# Design review: a minibinder against bacterial single-stranded DNA-binding protein

The starting design is a 91-residue minibinder that lays a four-stranded sheet against the strands of its target, a bacterial single-stranded DNA-binding protein, and holds the target's C-terminal tail beside its first helix. All structures and outcomes here are computed predictions; none comes from a measurement.

Target sequence: MAGVNKVILVGRLGRDPEMTYTPSGMAVCKFSIATSKKRKDGNEVTAWHRCTAFGKSGEIIGQYMSKGRELYVEGEIQYGQYEKDGITRYTTDIIVNQFTFIGGRGGGQDSSSQDDSYQNYDSGQGNSNYQNTPQQGPPPQHQMPPDDDIPF

Starting binder: GREIYANYTLGSLEENIRLLRRIMRKARRSPEGRAFLESVFPIEDGGRRYVVLRFRRGDVTIYIMMRPVNDESPEFQELLREARRLAEEQR

Modelled complex:
């Protein structure tokens, strides 16, 4: 049975995006989008949506977005949980598929599917303590990692 | 928390299938270390498609990022569906 997992958000960032990069150089951009609904009594209800954009989309969002700016996001919702200090914490994350800047046109660039920059190979090598260590000896056809290269 | 990334680029569909099966077997085994598969989702970067398997171990998040050569294969897609079912079972 097939289903649809699609989230569409239009809202404003509550703070500047947080940028990190994987050892292979892929951008990881984390941000939260606020959406608000004004009730009849004048009060405002705000929901915060945690979003992550990888790669080119993440780079562009991180470069052009800042606190208070509006963004259109399409993505996929992913649920998680973790335990810390005996407390189970539940998370909800939106993995960004597409985005569009709203309003300003001051040199910003929408997320088109057109890519015009470098192409980067990810070889499975990295510099972190838990990145796969390069395999010695196997030819490229034999880059199958052994079980002990999997970081869990 | 802490985030860990592992990227795999393999040259054949057969290698991608073997890797995904090994990852899933390790995820199903005894949970020493307590890493469990939390989600499976696609991403795209520079025209390249990746499949991401997100694992959780305590407050550490582990992203295994696979760049499959032929990801439209029925066998590979069935394995991805199995991986998504495993993630739902481990919640």
């Amino acid at each position: 049975m097939a289903g649809v997992n699609k989230v569409i958000l239009v809202g404003r960032l509550g703070r500047d995006p947080e940028m990190t990069y994987t050892p292979s150089g892929m951008a990881v951009c984390k941000f939260s989008i606020a959406t608000s609904k004004k009730r009849k009594d004048g009060n405002e209800v705000t929901a915060w949506h945690r979003c992550t954009a990888f790669g080119k989309s993440g780079e562009i969002i991180g470069q052009y977005m800042s606190k208070g700016r509006e963004l259109y996001v399409e993505g996929e919702i992913q649920y998680g949980q973790y335990e810390k200090d005996g407390i189970t914490r539940y998370t909800t994350d939106i993995i960004v598929n597409q985005f569009t800047f709203i309003g300003g046109r001051g040199g910003g660039q929408d997320s088109s599917s057109q890519d015009d920059s470098y192409q980067n190979y990810d070889s499975g090598q990295g510099n972190s303590n838990y990145q796969n260590t390069p395999q010695q000896g196997p030819p490229p056809q034999h880059q199958m990692p052994p079980d002990d290269d999997i970081p869990f | 928390g802490r985030e860990i990334y592992a990227n795999y680029t393999l040259g054949s569909l057969e290698e991608n299938i073997r890797l995904l099966r090994r990852i899933m077997r390790k995820a199903r085994r005894s949970p020493e270390g307590r890493a469990f598969l939390e989600s499976v989702f696609p991403i795209e970067d520079g025209g390249r498609r990746y499949v991401v398997l997100r694992f959780r171990r305590g407050d550490v998040t582990i992203y295994i990022m696979m760049r499959p050569v032929n990801d439209e294969s029925p066998e590979f897609q069935e394995l991805l569906r199995e991986a998504r079912r495993l993630a739902e079972e481990q919640r």

On the sheet, binder residues Phe41, Ile43, Tyr50 and Met65 cover a patch formed by the target's Met26, Phe54, Gln78 and Ile95. The binder's Glu3 and Arg54 form salt bridges with the target's Lys30 and Asp93, respectively. The tail, from Met144 to Phe152, meets binder residues including Ala6, Tyr8, Arg22, Lys26 and Ile64.

Each candidate mutates the reference, the best binder so far, and is compared with it.

## 1. V60E

With V60E, predicted binding is essentially unchanged. Neither valine nor glutamate at this strand 4 position makes a steady target contact, which probably explains why the charge is tolerated. The binder's Lys26 loses a hydrogen bond to the backbone of target Ile150 at no evident cost. The starting design remains the reference.

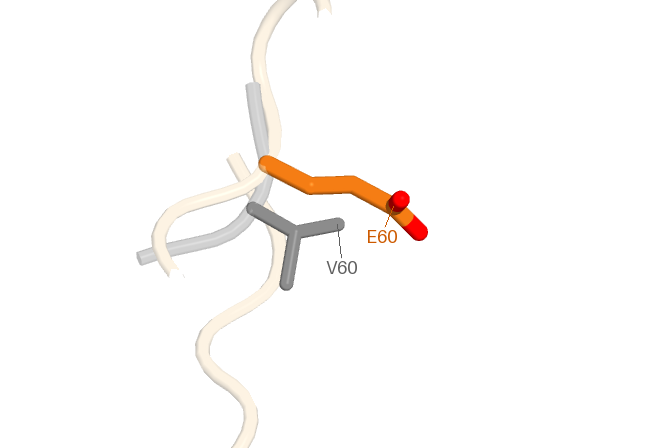
V60E, with the old side chain in gray and the new in orange; target residues, blue in these close-ups, are too distant to appear. Here and below, any dashes link polar atoms that lie close in one sampled model; only those that persist from model to model count as bonds in the text.

## 2. R2S + D45Y

R2S + D45Y ranks far worse, and the binder can no longer be placed reliably. In the reference, binder Arg2 on strand 1 has no steady partner, while Asp45 on strand 2 lies against the target's Met26 and Gly55 and hydrogen-bonds to its Lys56 backbone. A bulky ring may not fit where that small carboxylate sits, but the two mutations cannot be separated.

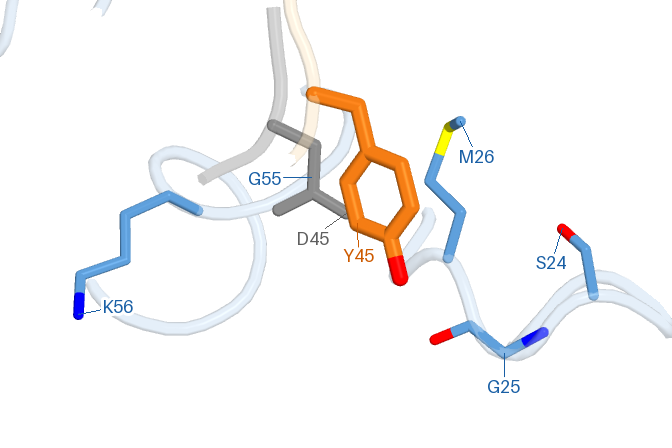
D45Y with target residues Met26, Gly55 and Lys56.

## 3. G11L

Predicted affinity decreases with G11L. The binder's loop residue Gly11 has no steady contact, whereas leucine reaches the target's His142 and Gln143. Despite this and other gains along the tail, binder Lys26 lets go of target Ile150, and binder Tyr50 leaves target Met26. The loop may need glycine's flexibility more than it needs extra contact.

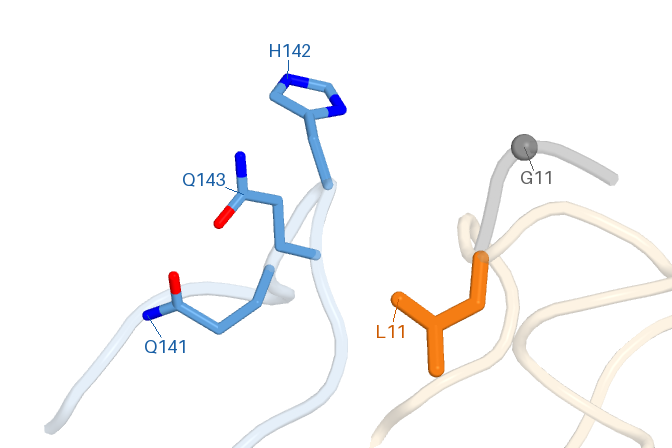
G11L near target Gln141, His142 and Gln143, with the old binder laid onto the new pose.

## 4. P68L

P68L comes out ahead in the prediction and becomes the reference. The position lies in a binder loop after strand 4, and neither residue steadily touches the target, so contacts do not explain the gain. Removing proline's backbone constraint might help the binder settle.

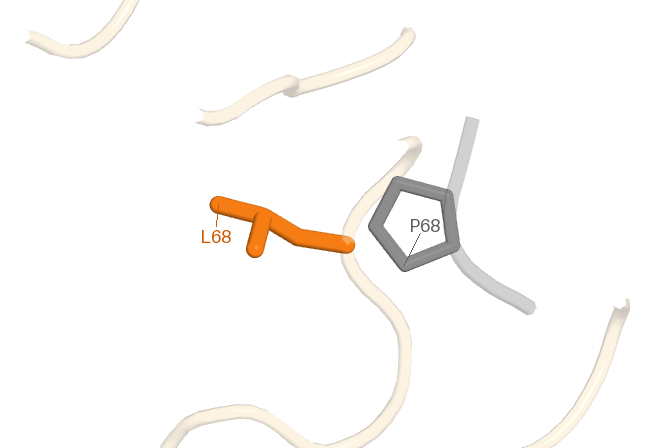
P68L, with no target residue close enough to draw.

## 5. A6V + R54I

A6V + R54I scores far below the reference and yields no dependable pose. Binder Ala6 on strand 1 had rested against target Pro151, and binder Arg54 on strand 3 had paired with target Asp93. Valine could crowd the proline, and isoleucine cannot form a salt bridge. Either or both may be responsible.

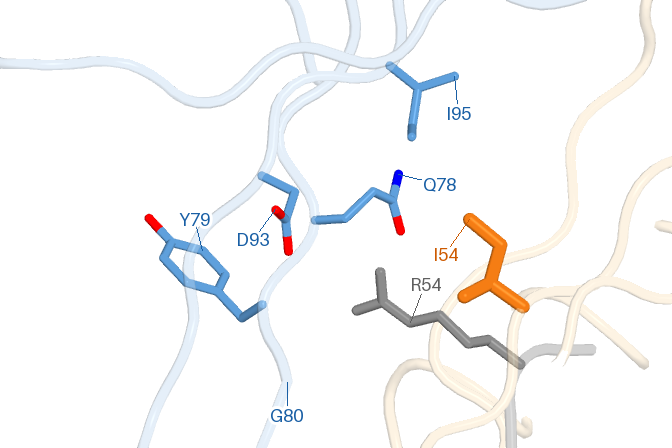
R54I with target residues Gln78, Tyr79, Asp93 and Ile95.

## 6. R54E + M65D

Predicted binding is sharply reduced by R54E + M65D, again leaving the binder's placement uncertain. In the reference geometry, binder Glu54 would face the like charge of target Asp93. On strand 4, aspartate would put a charge where Met65 covers the target's Met26 and Phe54. Both changes look unfavorable, though their shares are unknown.

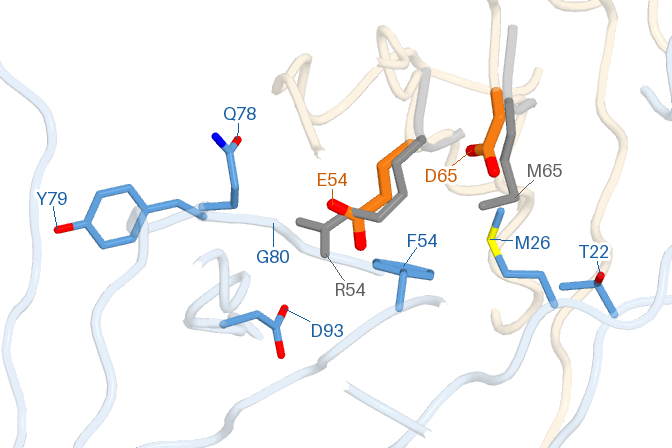
R54E + M65D laid onto the earlier design's pose, near target Met26, Phe54 and Asp93.

## 7. S39A

S39A ranks worse. In the reference, binder Ser39 on strand 2 only grazes target Gln78, as does the alanine. Elsewhere, binder Leu19 gains contact with target Met144, but binder Arg54 loses its salt bridge to target Asp93. The serine hydroxyl may help organize this polar region indirectly.

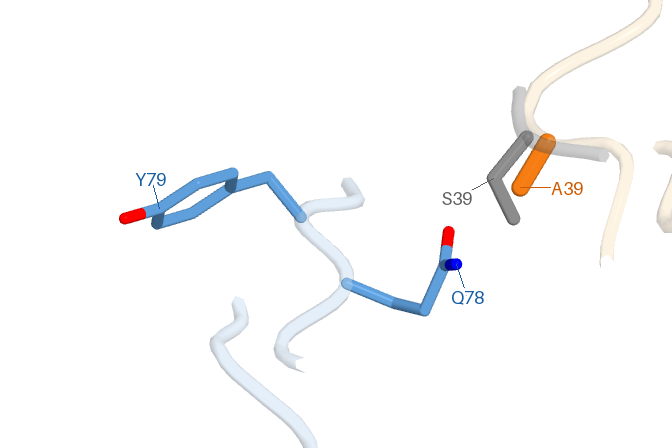
S39A beside target Gln78 and Tyr79.

## 8. Y5F

Y5F scores about level with the reference and is not kept. Although the pose shifts, either ring on the binder's strand 1 lies against the target's Thr22 and Val28. The ring appears to supply the contact, with the hydroxyl adding little.

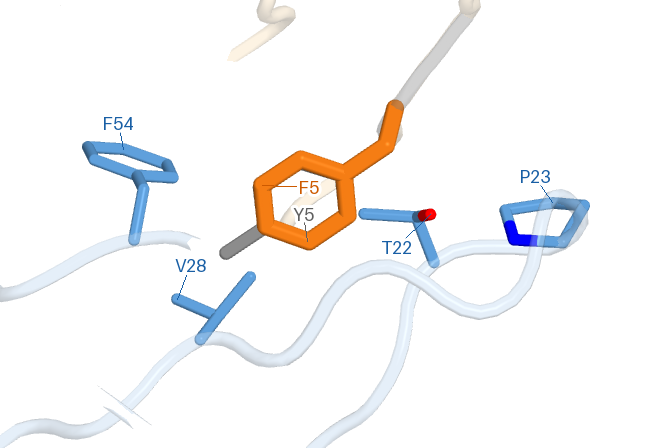
Y5F with target Thr22 and Val28, the old binder laid onto the new pose.

## 9. N7E + V40I

Predicted affinity increases with N7E + V40I, and both mutations are carried forward. Binder Asn7 on strand 1 touched and hydrogen-bonded to target Ser24. Glutamate bonds to the target's Thr22 and Ser24, and to the Ser24 backbone as well, plausibly because a longer side chain with two acceptor oxygens suits this turn. On strand 2, binder Val40 brushed target Gln78, and isoleucine adds only a faint contact with target Glu76. This candidate alone cannot divide the credit.

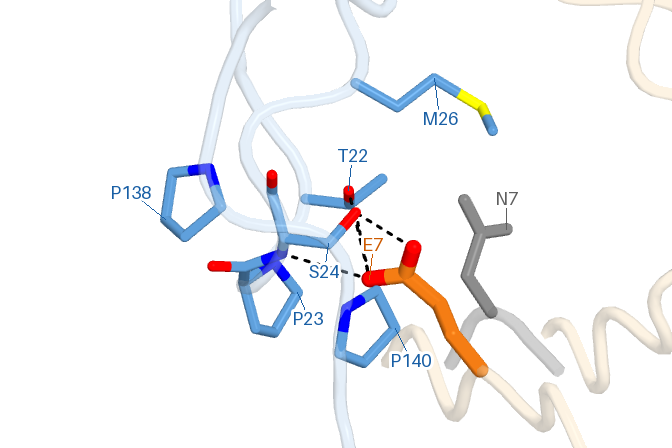
N7E at the target's Thr22, Pro23 and Ser24.

## 10. F41Y + R56E

F41Y + R56E falls far behind in the prediction. Binder Tyr41 on strand 2 keeps phenylalanine's contacts with the target's Phe54, Gln78 and Ile95. On strand 3, binder Arg56 had lain along the target's Gln81 and Tyr82 and bonded to the Gln81 backbone, while glutamate retains only Tyr82. The pose shifts, and binder Glu7 loses its bond to the target Ser24 backbone. Losing arginine's hydrogen-bond donor may contribute, but neither mutation is isolated.

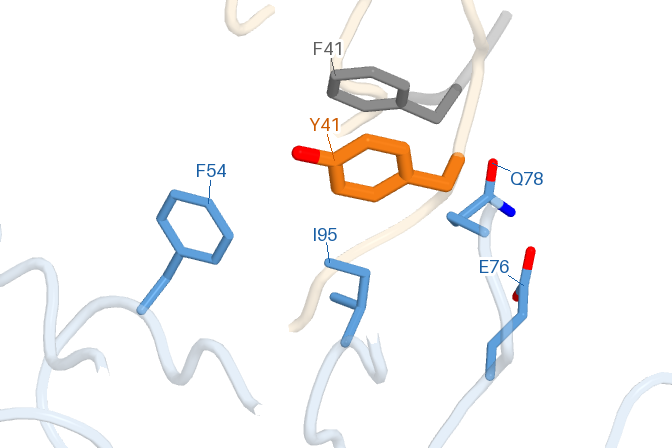
F41Y among target Phe54, Glu76, Gln78 and Ile95.

## 11. E7N

Restoring asparagine with E7N reduces predicted binding. Binder Asn7 still hydrogen-bonds to the target's Thr22 and Ser24, but misses the Ser24 backbone. Because Ile40 stays in the binder, this shows that Glu7 helps in its own right, probably through that additional bond.

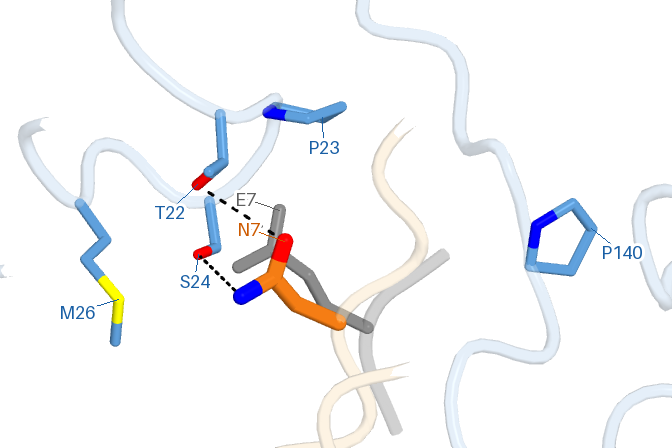
E7N beside target Thr22, Pro23 and Ser24.

## 12. E44T

E44T leaves the ranking effectively where it was, so the reference stands. Both side chains at this strand 2 position only skim target Phe54, suggesting that the charge matters little. A new contact between binder Ile23 and target Phe152 brings no clear benefit.

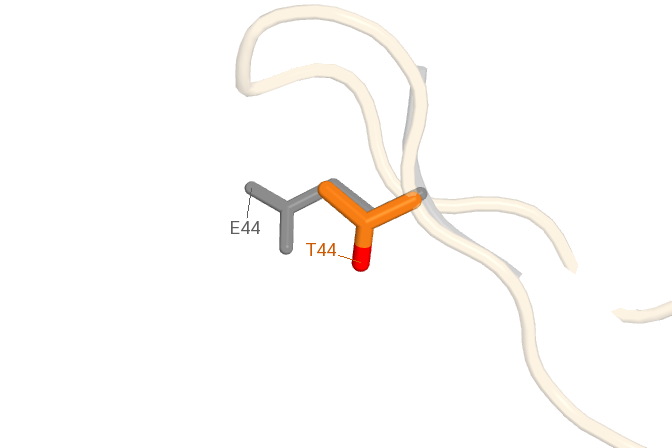
E44T, with no target residue near enough to show.

## 13. E7N + F41Y

Predicted affinity decreases steeply with E7N + F41Y. Binder Asn7 keeps its bond to target Ser24 but loses those to target Thr22 and the Ser24 backbone. Binder Tyr41 touches the same three target residues as phenylalanine, and a new salt bridge from binder Arg22 to target Asp149 does not compensate. Since E7N alone costs less, tyrosine seems to add a penalty, perhaps because its hydroxyl sits poorly in a largely nonpolar patch.

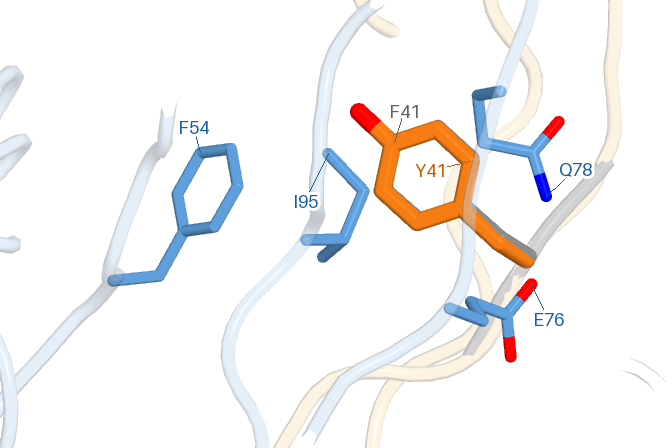
F41Y near target Phe54, Gln78 and Ile95, with the old binder laid onto the new pose.

## 14. A27K

A27K scores below the reference. Both alanine and lysine at this helix 1 position touch target Phe152, and binder Ile62 now reaches it too, but binder Arg22 no longer lies against target Asp147. A long, charged side chain may disturb how the tail is seated, even though that tail is acidic.

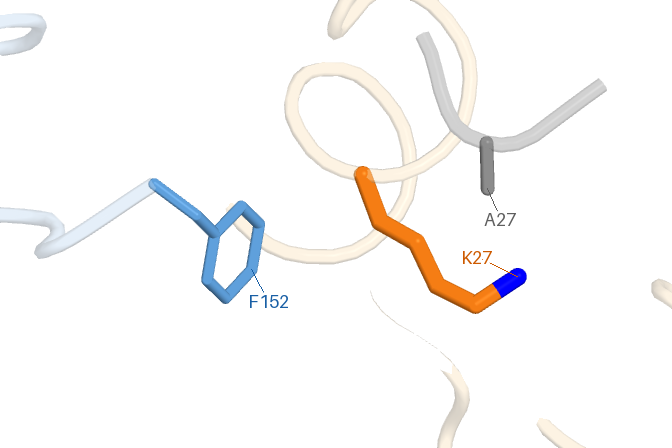
A27K next to target Phe152.

## 15. R22Y + R56L

R22Y + R56L ranks much worse. Binder Arg22 on helix 1 had formed a salt bridge with target Asp147 and a hydrogen bond to the target Pro145 backbone. Tyrosine loses both, though it hydrogen-bonds to target Asp147 and still touches target Ile150. Binder Leu56 stays against the target's Gln81 and Tyr82 but cannot make arginine's backbone bond. The pose shifts, and binder Arg54 also loses a bond to the target Tyr79 backbone. Packing alone apparently cannot replace the polar contacts of this arginine pair.

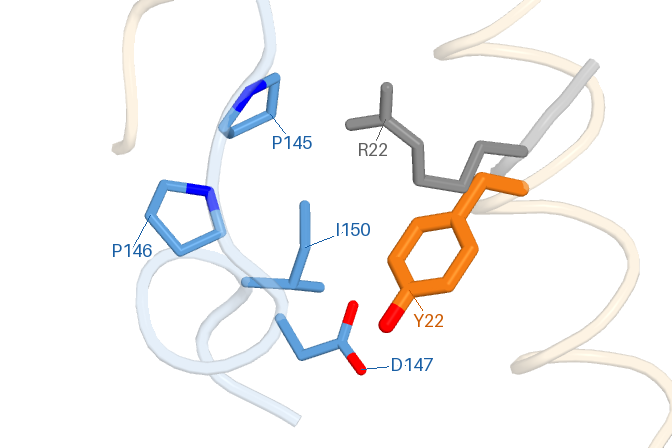
R22Y with target Pro145, Pro146, Asp147 and Ile150.

## 16. M65Y

With M65Y, predicted binding is greatly reduced. Tyrosine keeps methionine's contacts with the target's Met26 and Phe54 and extends to its Thr22. Meanwhile, binder Glu7 loses its bonds to target Thr22 and the Ser24 backbone. The rigid ring probably intrudes on that network, where flexible methionine leaves room.

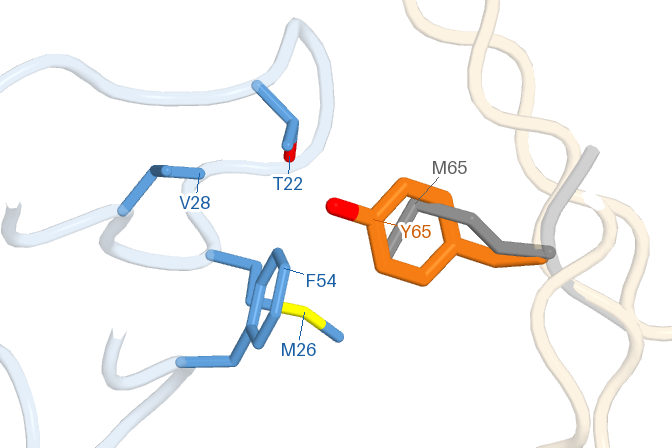
M65Y among target Thr22, Met26, Val28 and Phe54.

## 17. R22V + F41Y

R22V + F41Y comes out behind in the prediction. Binder Val22 loses arginine's salt bridge and backbone bond and only brushes the tail, while binder Tyr41 preserves the phenylalanine contacts. The tail seems to rearrange: the binder's Glu7 and Tyr8 pick up target Gln141, while contacts with the target's Asp149, Ile150 and Pro151 are lost. The new contacts may explain why the drop is smaller than in the other Tyr41 candidates.

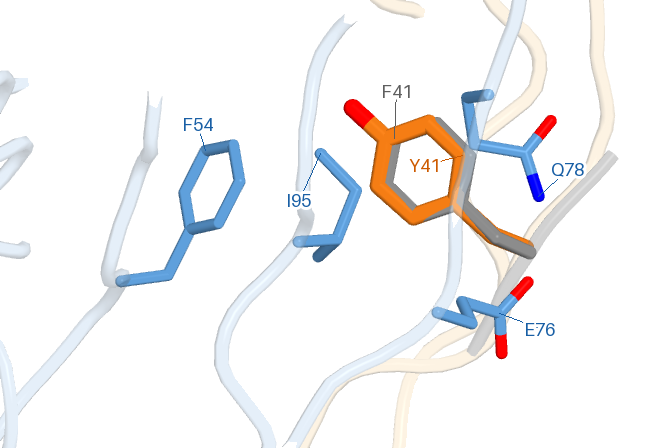
F41Y facing target Phe54, Glu76, Gln78 and Ile95.

## 18. Y50E

Y50E scores well below the reference, a large loss. Glutamate on strand 3 still touches target Met26, but the pose shifts. Binder Asp45 leaves that methionine, and binder Arg56 loses its bond to the target Gln81 backbone. A carboxylate is probably a poor substitute for an aromatic ring against this nonpolar side chain.

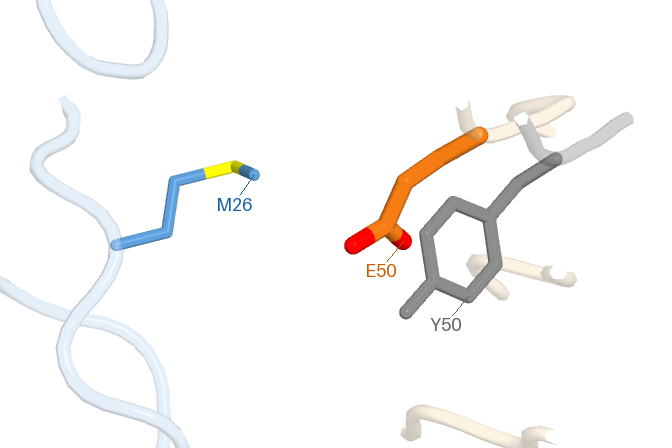
Y50E against target Met26.

## The resulting design

The best design is candidate 9, carrying N7E + V40I + P68L. It ranks far better than the start, and its predicted interface is confident.

Final binder: GREIYAEYTLGSLEENIRLLRRIMRKARRSPEGRAFLESIFPIEDGGRRYVVLRFRRGDVTIYIMMRLVNDESPEFQELLREARRLAEEQR

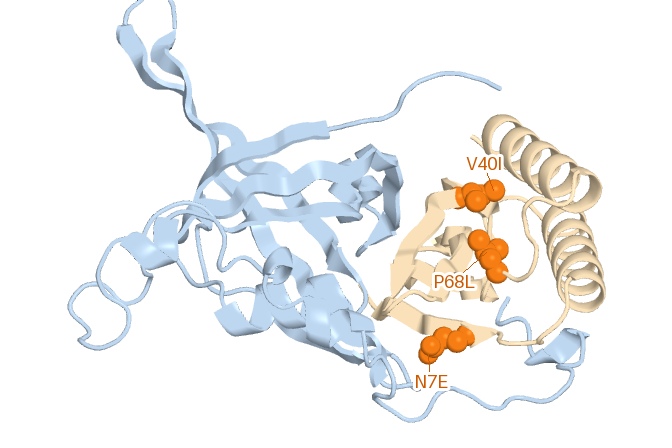
The whole final complex, with the target pale blue, the binder pale orange and side chains that differ from the start as orange spheres.

## What this target wants

The predictions favor nonpolar cover over the target's Met26, Phe54 and Ile95, supplied by the binder's Phe41, Ile43, Tyr50 and Met65. Tyrosine at binder position 65 and glutamate at 50 each cost heavily. Tyrosine at 41 also looks unfavorable, although it is only seen alongside other mutations.

Around that patch, the predictions favor polar side chains that reach the target backbone. Binder Glu7 at the target's Thr22 and Ser24 has the most direct support. Binder Arg22, Arg54 and Arg56 bond to the backbones of target Pro145, Tyr79 and Gln81, respectively, and the first two also pair with target Asp147 and Asp93. Every candidate replacing one of these arginines, or binder Asp45, falls behind, though always with a second mutation present.

The target's tail, ending in Ile150, Pro151 and Phe152, rests on the binder's Ala6, Ile23, Ala27, Phe55, Ile62 and Ile64, with binder Lys26 bonding to its backbone. The predictions favor keeping binder positions 11 and 27 small, along with serine at 39 and leucine at 68. Binder positions 44 and 60 tolerate the changes tried, and either aromatic ring serves at 5. Above all, they argue against adding bulk that gains a contact while displacing established ones.